# Substitutions in a nanobody directed at a Vibrio YqcC-like protein

The target was a YqcC-like domain-containing protein from Vibrio, possibly a single domain of it. Its site combined a largely hydrophobic helical surface, bearing an arginine, with the adjoining loops.

Target sequence: MSRTLQLHCVLQQLEAELRRCQLWQSQPPSAQALSSQEPFAIDTLAPHEWLQWVFMPRMLALIEAEAPLPRGFALTPYFEEVWKDTPSHQPLLVLVMDIDRVCA

Starting binder, a 123-residue nanobody (VHH): EVQLVESGGRLVRTGGSLRLSCAASGFLFSAWDMGWFRQAPGKEREVVAAISYNGSATWHADFVKGRFTISRDNAKNTVYLQMNSLKPEDTAVYYCAADFTGLQRPERKYQYWGQGTQVTVSS

In silico complex, binder last:
């Protein structure tokens, strides 16, 4: 299975899990919130909002275009820290770790 | 193959202006943040300016603020650096680079790099 197919599968699982946790939003954040220059938009977006509205759409665009994927990034340190005391989000963290592994 | 090709570097006098261009190919340019870096002889490479994938946010280092402006044209797969009020200390090789926003703290490493274009500012 190609890296792109593996990534697409993980992103589908991530959406499903965000929906199961009732974190998937129907309305986007404000344009101002989406314009953050901070890593992970830590000043304007919750961690799950950054996944849904920034990370996943940009990765899906790359997948649909069959374009080169970003490599060697690490999502895990951030999400591990912000969800360390939130056991219900552990399945989400596993999927984040899978993204890092696929894109290593 | 991903390529970033800088152009426009040359010799200019103090107080002069110069526009650098970086032509991108081999990747989905509109999905990537872009930055300009520079490296003077004997110094570490440093970030000069950055621009988000859709152009909505820009950042400029304090040492160039008010003098340099980053911009991009996604239809032309090109990022620019307009350099005004040039000083001898701006003499450096300027590099274009591409990265994916939000993946690291401010010290993030850019994934794709150009070969650089020389800018020389004479007194």
């Amino acid at each position: 299975m190609s890296r792109t197919l593996q990534l697409h599968c993980v992103l589908q699982q991530l959406e499903a899990e965000l929906r199961r946790c009732q974190l998937w939003q129907s309305q986007p954040p404000s344009a101002q919130a989406l314009s953050s220059q901070e890593p992970f938009a830590i000043d304007t977006l919750a961690p799950h909002e950054w996944l849904q509205w920034v990370f996943m759409p940009r990765m899906l665009a790359l997948i649909e275009a069959e374009a080169p994927l970003p490599r060697g990034f690490a999502l895990t340190p951030y999400f591990e820290e912000v969800w360390k005391d939130t056991p219900s989000h552990q399945p989400l963290l596993v999927l984040v770790m899978d993204i890092d592994r696929v894109c290593a | 193959e991903v390529q970033l090709v800088e152009s426009g570097g040359r010799l200019v006098r103090t107080g002069g202006s110069l526009r650098l261009s970086c032509a991108a190919s081999g990747f989905l340019f509109s999905a990537w943040d872009m930055g300009w870096f520079r490296q003077a002889p004997g110094k570490e490479r440093e970030v000069v300016a950055a621009i988000s994938y859709n152009g909505s946010a820009t950042w400029h280092a304090d040492f160039v603020k008010g003098r340099f402006t980053i911009s991009r044209d996604n239809a032309k797969n090109t990022v620019y650096l307009q350099m005004n009020s040039l000083k001898p200390e701006d003499t450096a090789v300027y590099y274009c680079a591409a990265d994916f926003t939000g993946l690291q703290r401010p010290e993030r490493k850019y994934q794709y790099w150009g070969q650089g274009t020389q800018v020389t500012v004479s007194s």

Numbering is sequential along each chain, and CDR1 to CDR3 are the nanobody's complementarity-determining loops. Each mutant was made from the best design so far, called the parent, and all substituted residues belonged to the binder. Structures and outcomes alike were computed, and no affinity was measured.

## 1. Thr101 to Val

Thr101 in CDR3, which only grazed target Arg58, was changed to Val. The mutant's affinity was estimated to be higher than the parent's. Val101 lay lightly against target Phe73 and Leu75, and the backbone of binder Thr58 gained a hydrogen bond to target Gln37. Exchanging a hydroxyl for a methyl probably suited the nonpolar surroundings. The substitution was carried forward.

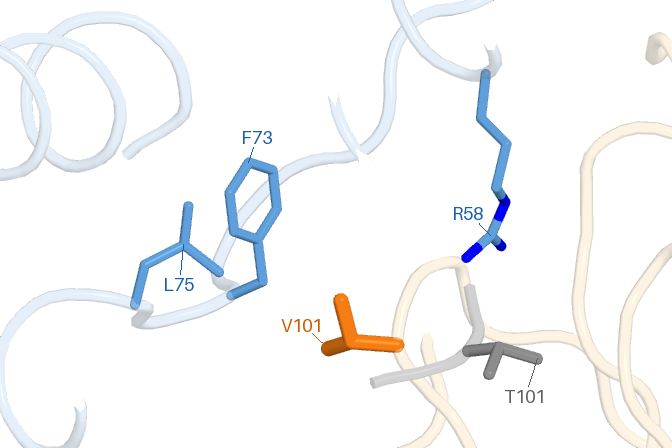
Thr101 to Val, with the old side chain gray, the new one orange, and target Arg58, Phe73 and Leu75 blue. Throughout, dashed lines are the polar contacts of just the one model drawn; the text counts only contacts that most of the models share.

## 2. Asp33 to Gln, Gln104 to Tyr, Gln111 to Tyr

Asp33 in CDR1 formed a salt bridge with target Arg58. In CDR3, Gln104 rested on target Pro39 and Phe40, while Gln111 met target Pro70 and Arg71 and hydrogen-bonded to the latter's backbone. The substitutions were expected to weaken the complex greatly. No reliable pose emerged, but neutralizing Asp33 would have removed the charge pairing.

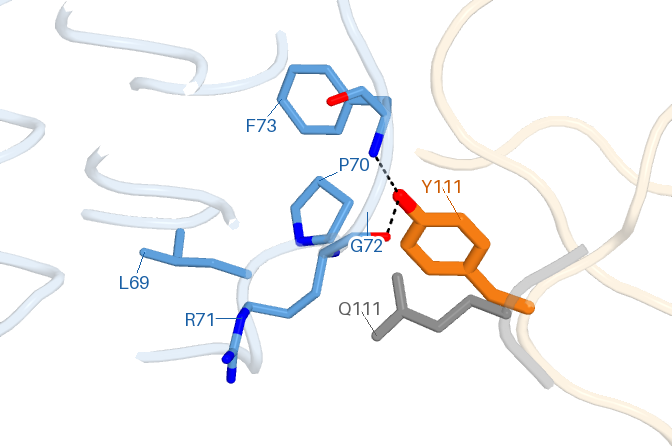
Gln111 to Tyr beside target Leu69 through Phe73.

## 3. Asp33 to Glu, Leu103 to Asp, Arg105 to Phe

Asp33 paired with target Arg58; in CDR3, Leu103 brushed target Pro39 and Arg105 had no stable partner. The prediction classified this mutant as strongly affinity-reducing. Asp103 reached target Phe40, Phe73 and the Ala74 backbone, and Phe105 met target Pro39. However, Glu33 lost the salt bridge and binder Gln104 lost its packing, suggesting that negative charge alone was insufficient at position 33.

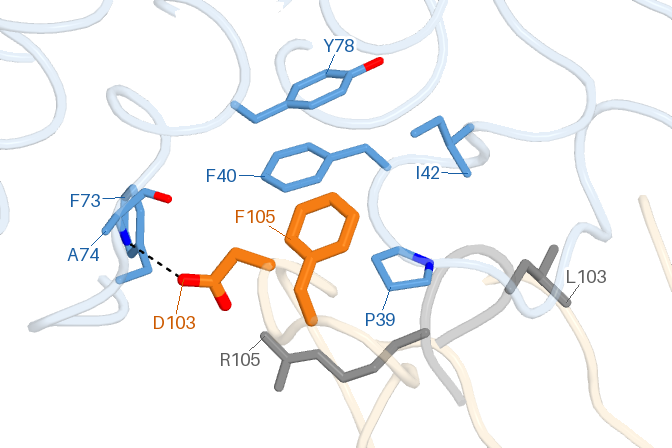
Leu103 to Asp and Arg105 to Phe near target Pro39, Phe40 and Phe73, with the parent laid onto the new pose.

## 4. Asp33 to Glu, Leu103 to Asn, Gln111 to Met

On the target, Asp33 engaged Arg58, Leu103 skimmed Pro39, and Gln111 held Pro70 and Arg71. With these substitutions, affinity was predicted to fall sharply. The binder could not be placed with confidence. Methionine cannot reproduce glutamine's side-chain hydrogen bond, which was one possible cost.

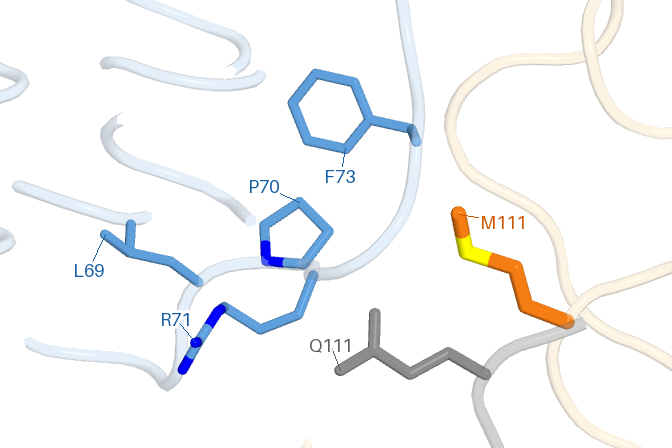
Gln111 to Met beside target Leu69, Pro70, Arg71 and Phe73.

## 5. Gly26 to Gln, Leu28 to Asp, Phe100 to Thr

In CDR1, Gly26 grazed target Pro68 and Leu28 lay against target Ala61 and Leu62. Phe100 in CDR3 nestled among target Phe55, Arg58, Met59, Leu62 and Pro70, its backbone hydrogen-bonding to that arginine. The substitutions greatly weakened predicted affinity. The pose was uncertain, but making two hydrophobic contact residues polar plausibly sacrificed their packing.

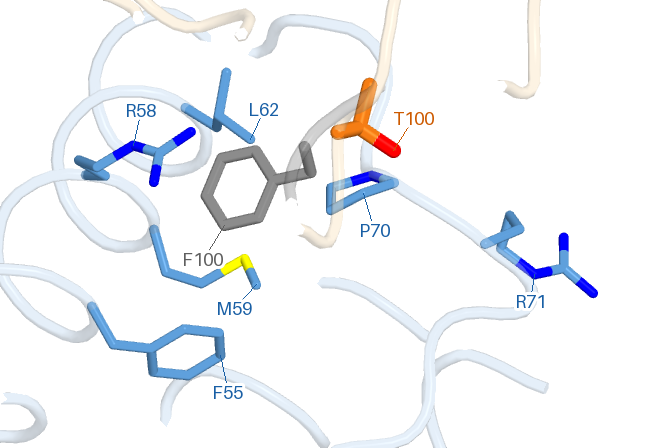
Phe100 to Thr, laid onto the parent's pose, among target Phe55, Arg58, Met59, Leu62 and Pro70.

## 6. Leu28 to Phe, Ala31 to Tyr, Phe100 to Tyr

All three original residues touched target Leu62, and the backbones of Ala31 (CDR1) and Phe100 bonded to target Arg58. In this mutant, the binder's modelled hold was much weaker. No dependable contacts could be assigned; three larger side chains may have crowded the same helix.

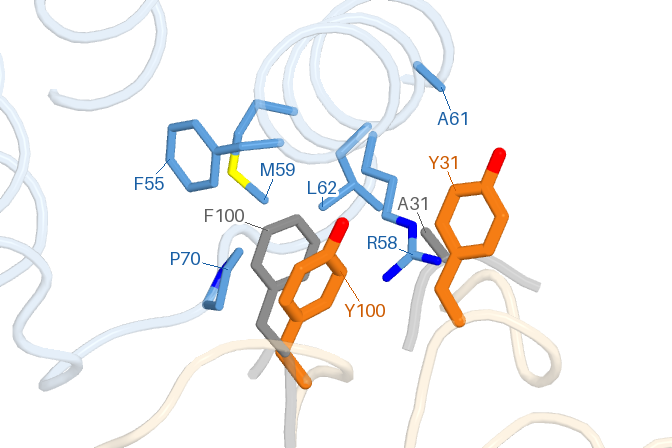
Phe100 to Tyr and Ala31 to Tyr near target Phe55, Arg58 and Leu62.

## 7. Trp32 to His, Thr58 to Leu, Gln111 to Tyr

Trp32 (CDR1) and Gln111 both leaned on target Pro70, and the Thr58 backbone (CDR2) bonded to target Gln37. Affinity was estimated to be far below the parent's. The geometry was unresolved, although altering two partners of one proline may have loosened the grip on that loop.

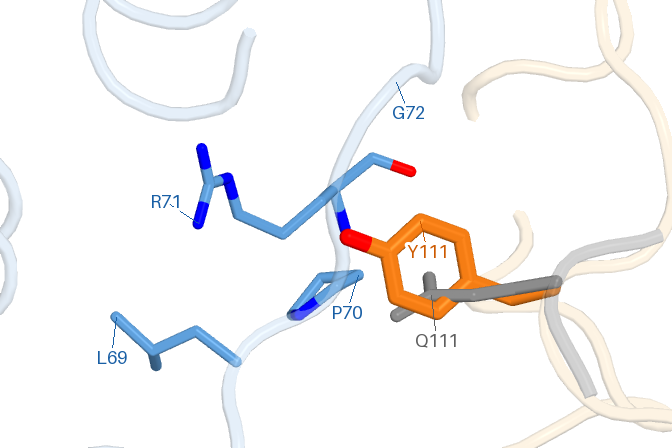
Gln111 to Tyr, laid onto the parent's pose, beside target Leu69 through Gly72.

## 8. Tyr53 to Phe, Phe100 to His, Tyr112 to Lys

Tyr53 (CDR2) lay against target Arg58, Phe100 occupied the adjacent hydrophobic patch, and Tyr112 (CDR3) brushed target Pro68 and Leu69. The substitutions were expected to destabilize the complex severely. No trustworthy pose resulted. The smaller, more polar histidine may have filled the patch poorly, but its effect was not isolated.

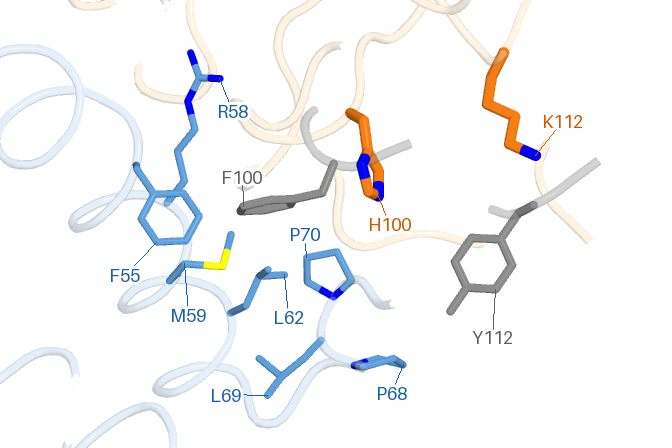
Phe100 to His and Tyr112 to Lys near target Phe55, Leu62, Pro68 and Leu69.

## 9. Gly26 to Arg, Phe100 to Tyr, Arg105 to Ile

Gly26 skimmed target Pro68, Phe100 covered the patch around target Met59, and Arg105 lacked a steady contact. The computed classification was strongly affinity-reducing. The binder's placement was uncertain; burying a tyrosine hydroxyl among nonpolar groups was one possible penalty.

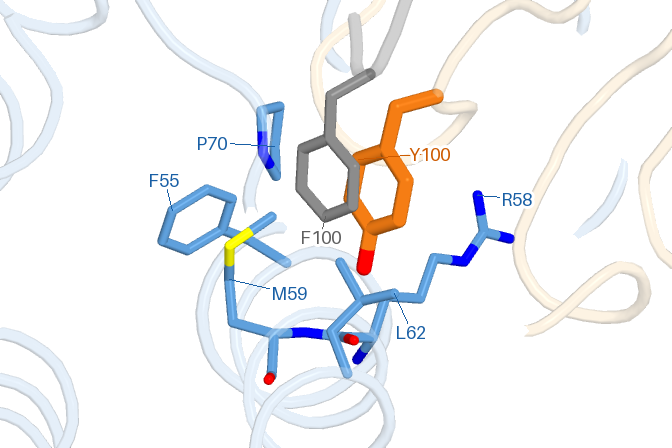
Phe100 to Tyr among target Phe55, Arg58, Met59, Leu62 and Pro70.

## 10. Gly26 to Thr, Phe27 to Trp, Tyr53 to His

Phe27 (CDR1) rested on target Pro68, which Gly26 just reached, and Tyr53 flanked target Arg58. Affinity was predicted to drop steeply in a binder carrying these substitutions. Without a credible pose, the contacts offered no explanation.

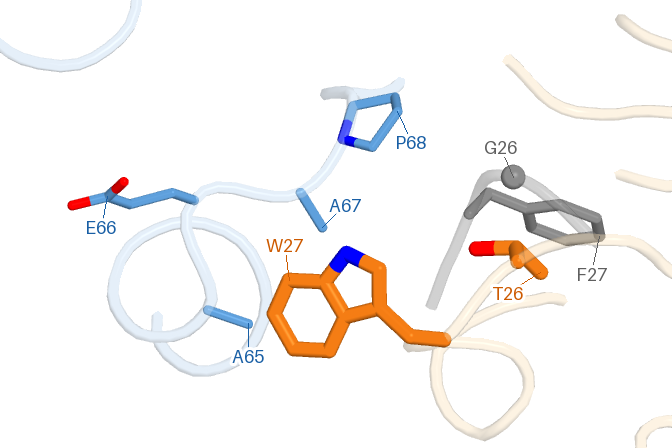
Phe27 to Trp and Gly26 to Thr, laid onto the parent's pose, beside target Ala65 through Pro68.

## 11. Ala31 to Leu, Asp33 to Gln, Gln104 to Val

Binder Ala31 contacted target Arg58 and Leu62, Asp33 supplied the salt bridge, and Gln104 lay on target Pro39 and Phe40. The substitutions weakened predicted affinity. Leu31 kept the backbone hydrogen bond and reached target Ala61, while binder Leu28 shifted from that residue to target Ala67. Gln33 only grazed target Arg58 and Val104 had no stable contact, losses that probably outweighed the new packing.

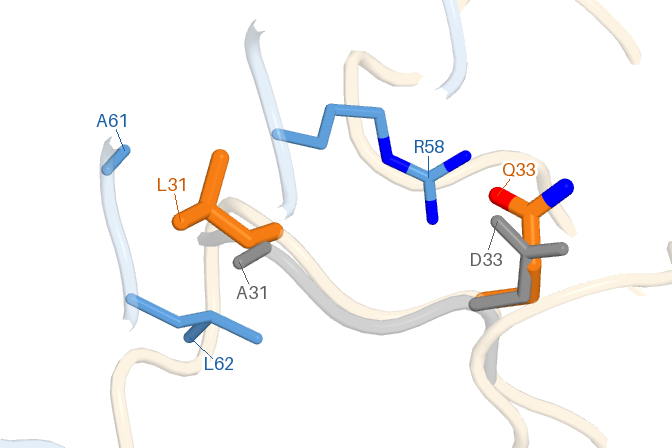
Ala31 to Leu and Asp33 to Gln beside target Arg58, Ala61 and Leu62.

## 12. Thr58 to Ile, Phe100 to Leu

The Thr58 backbone bonded to target Gln37, and Phe100 spanned the patch between target Phe55 and Pro70. The mutant's computed hold on the target was much weaker. No reliable pose was obtained. Leucine may have lacked the ring's breadth, although Ile58 could also have contributed.

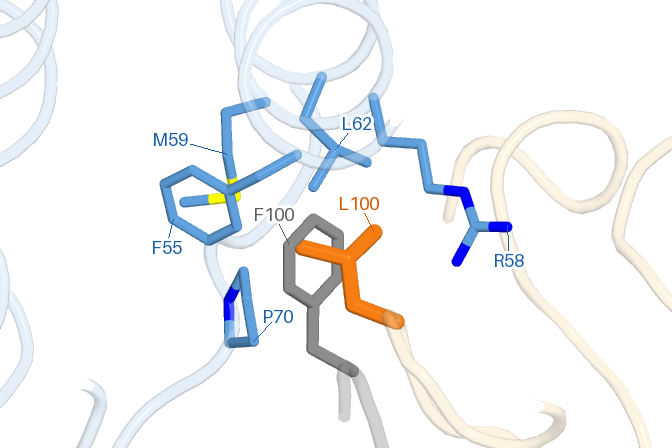
Phe100 to Leu among target Phe55, Arg58, Met59, Leu62 and Pro70.

## 13. Ser56 to Leu, Ala57 to Gly

In CDR2, Ser56 touched target Ser35 and Ala57 touched target Gln37. The mutant's affinity was estimated to exceed the parent's. Leu56 stayed against target Ser35, Gly57 brushed target Ser35 and Ser36, and binder Tyr53 gained contact with target Val54. Glycine's flexibility or leucine's bulk may have helped the loop settle. Both substitutions were carried forward.

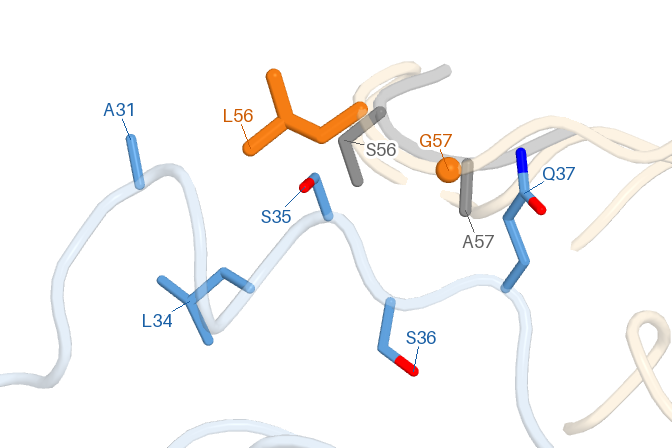
Ala57 to Gly and Ser56 to Leu near target Ala31 and Leu34 through Gln37.

## 14. Gly26 to Arg, Phe100 to Leu, Arg105 to Lys

Gly26 grazed target Pro68, Phe100 filled its usual patch, and Arg105 now lay on target Pro39. The substitutions were expected to weaken the complex greatly. Leu100 retained target Arg58 and Pro70 but lost Phe55, Met59 and Leu62, and neither Arg26 nor Lys105 found a steady partner. The pose shifted and binder Phe27 and Ala31 lost their contacts, suggesting that the ring had helped seat CDR1.

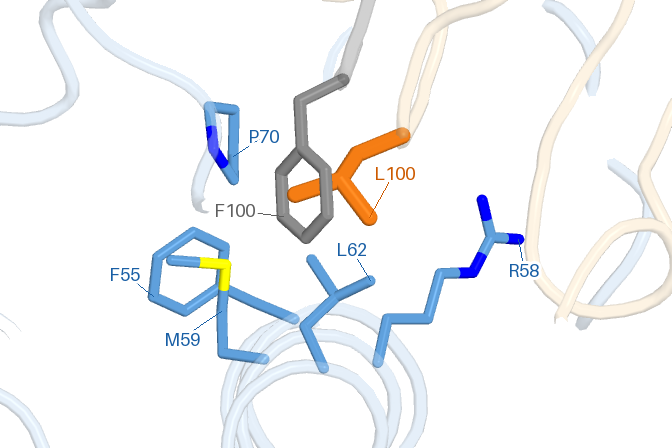
Phe100 to Leu with target Phe55, Arg58, Met59, Leu62 and Pro70.

## 15. Ser52 to Leu, Thr58 to Ala, Val101 to Ile

In this parent, Ser52 (CDR2) and Val101 had no consistent contacts, and the Thr58 backbone bonded to target Gln37. The prediction classified the mutant as affinity-enhancing. Leu52 met target Ser35 and Gln37, and Ile101 settled against target Trp50, Phe55, Phe73 and Leu75. Ala58 lost the hydrogen bond, but binder Asn54 gained one to the target Leu34 backbone. Added nonpolar packing probably helped, and all three substitutions were carried forward.

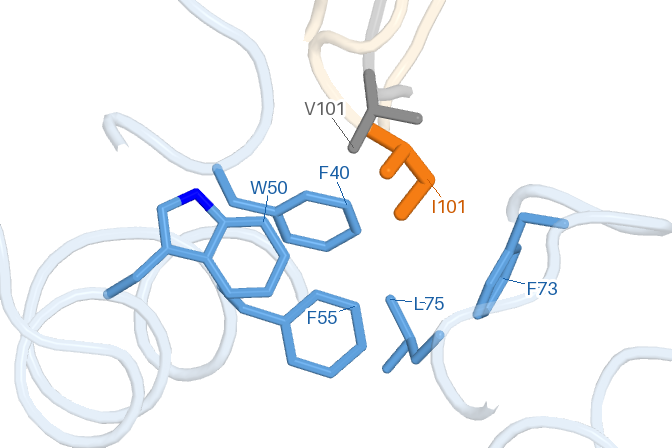
Val101 to Ile among target Phe40, Trp50, Phe55, Phe73 and Leu75.

## 16. Leu56 to Ser, Ile101 to Val, Glu107 to Ala

Leu56 touched target Ala31, Leu34 and Ser35, Ile101 sat in the aromatic cluster, and Glu107 (CDR3) had no stable partner. With these substitutions, affinity was predicted to rise. Ser56 made only light contact, Val101 engaged target Phe40, Trp50, Phe73 and Leu75, and Ala107 stayed unengaged. Binder Asn54 lost its hydrogen bond, but the Ala58 backbone bonded to target Gln37 and binder Arg105 formed a salt bridge with target Glu38. Removing Glu107 may have freed that arginine, though this was not tested alone. The mutant became the parent.

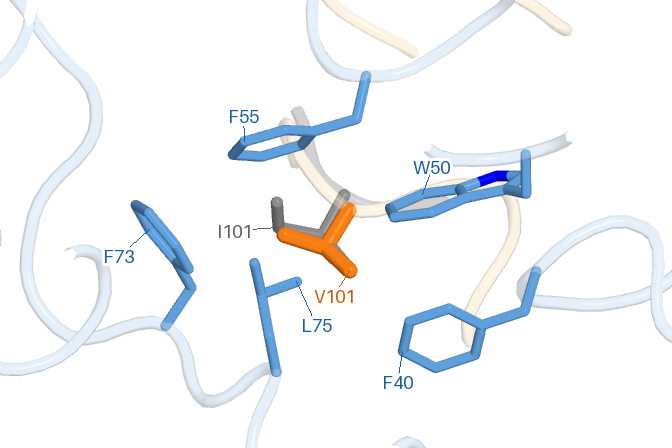
Ile101 to Val among target Phe40, Trp50, Phe55, Phe73 and Leu75.

## 17. Trp32 to Phe, Phe100 to Val, Leu103 to His

Trp32 leaned on target Pro70, Phe100 covered the neighboring patch, and Leu103 touched target Gln37. The substitutions greatly reduced predicted affinity. His103 made extensive contacts, including hydrogen bonds with target Leu34, Phe40 and Trp50. Yet Phe32 only skimmed the surface, Val100 lost target Phe55 and Arg58, and binder Phe27 and Ala31 lost their contacts. The gains apparently could not replace the central packing.

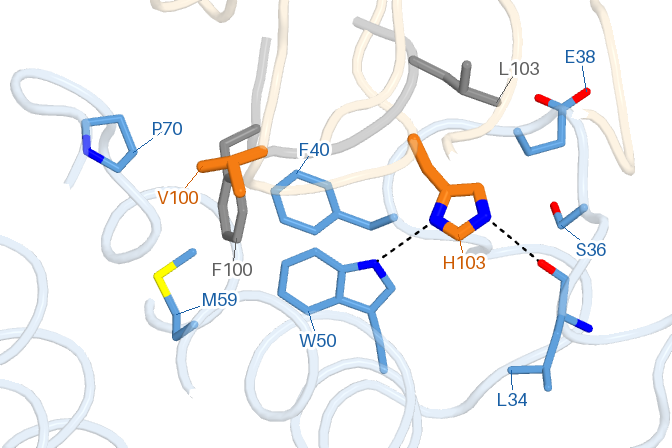
Leu103 to His and Phe100 to Val near target Leu34, Phe40, Trp50, Met59 and Pro70.

## 18. Leu28 to Asp, Asp33 to Ile, Arg105 to Lys

Leu28 lay on target Ala61 and Leu62, Asp33 paired with target Arg58, and Arg105 engaged target Glu38 and the Gln37 backbone. The binder's modelled hold became far weaker. The pose was unreliable, but placing a charge against nonpolar residues while removing one from a salt bridge was a plausible cause.

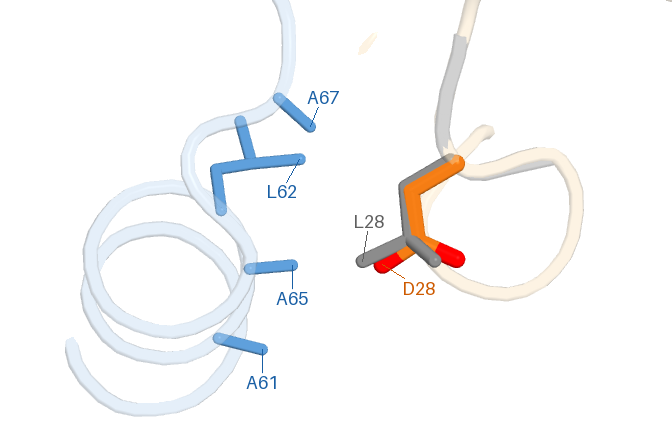
Leu28 to Asp, laid onto the parent's pose, near target Ala61, Leu62, Ala65 and Ala67.

## 19. Asp33 to Asn, Tyr53 to Leu, Asp99 to Asn

All three original residues met target Arg58: Asp33 by a salt bridge, Tyr53 by packing, and Asp99 (CDR3) only marginally. Affinity was estimated to be far lower than the parent's. No confident placement emerged; losing two carboxylates and a ring probably left the arginine poorly accommodated.

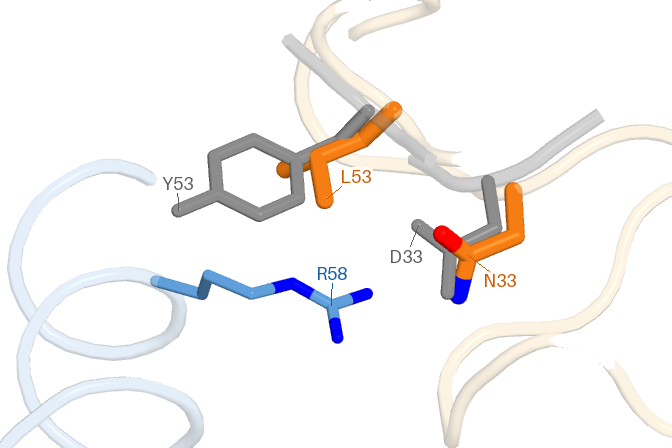
Tyr53 to Leu and Asp33 to Asn around target Arg58.

## The final design and the target's preferences

The best design was mutant 16, predicted to bind far better than the start and with a confidently modelled interface. Its net substitutions were Ser52 to Leu, Ala57 to Gly, Thr58 to Ala, Thr101 to Val and Glu107 to Ala.

Final sequence: EVQLVESGGRLVRTGGSLRLSCAASGFLFSAWDMGWFRQAPGKEREVVAAILYNGSGAWHADFVKGRFTISRDNAKNTVYLQMNSLKPEDTAVYYCAADFVGLQRPARKYQYWGQGTQVTVSS

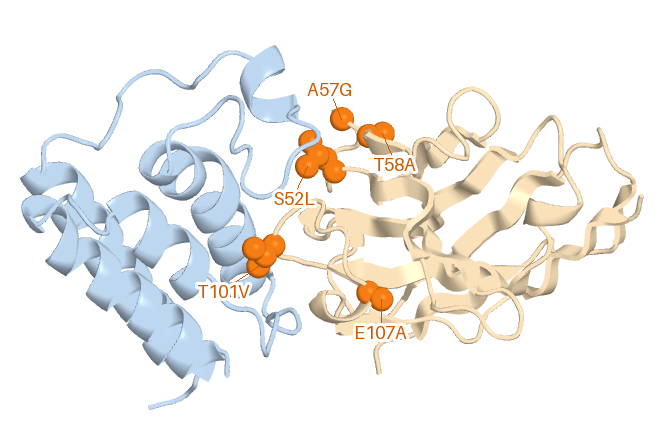
The final complex, with the target pale blue, the binder pale orange, and side chains differing from the start as orange spheres.

The predictions favored a binder built around target Arg58, with Asp33 supplying the countercharge, Tyr53 packing alongside, and the backbones of binder Ala31 and Phe100 providing hydrogen bonds. The Phe100 ring covered target Phe55, Met59, Leu62 and Pro70. Every mutant replacing Asp33 or Phe100 fared worse, even with Glu or Tyr respectively, although each also carried other substitutions.

Around this center, the favored designs kept hydrophobic residues at binder positions 27, 28 and 32, and Gln111 against the target Arg71 backbone. Position 101 suited a branched aliphatic side chain, and Val in place of Thr was the only individually demonstrated predicted gain. Other gains accompanied grouped changes in CDR2 and CDR3, ending with Leu52 on target Ser35 and Arg105 paired with target Glu38. The predictions argued against combinations that shrank Phe100 or made it polar, charged position 28, or gave up the Asp33 salt bridge for contacts elsewhere.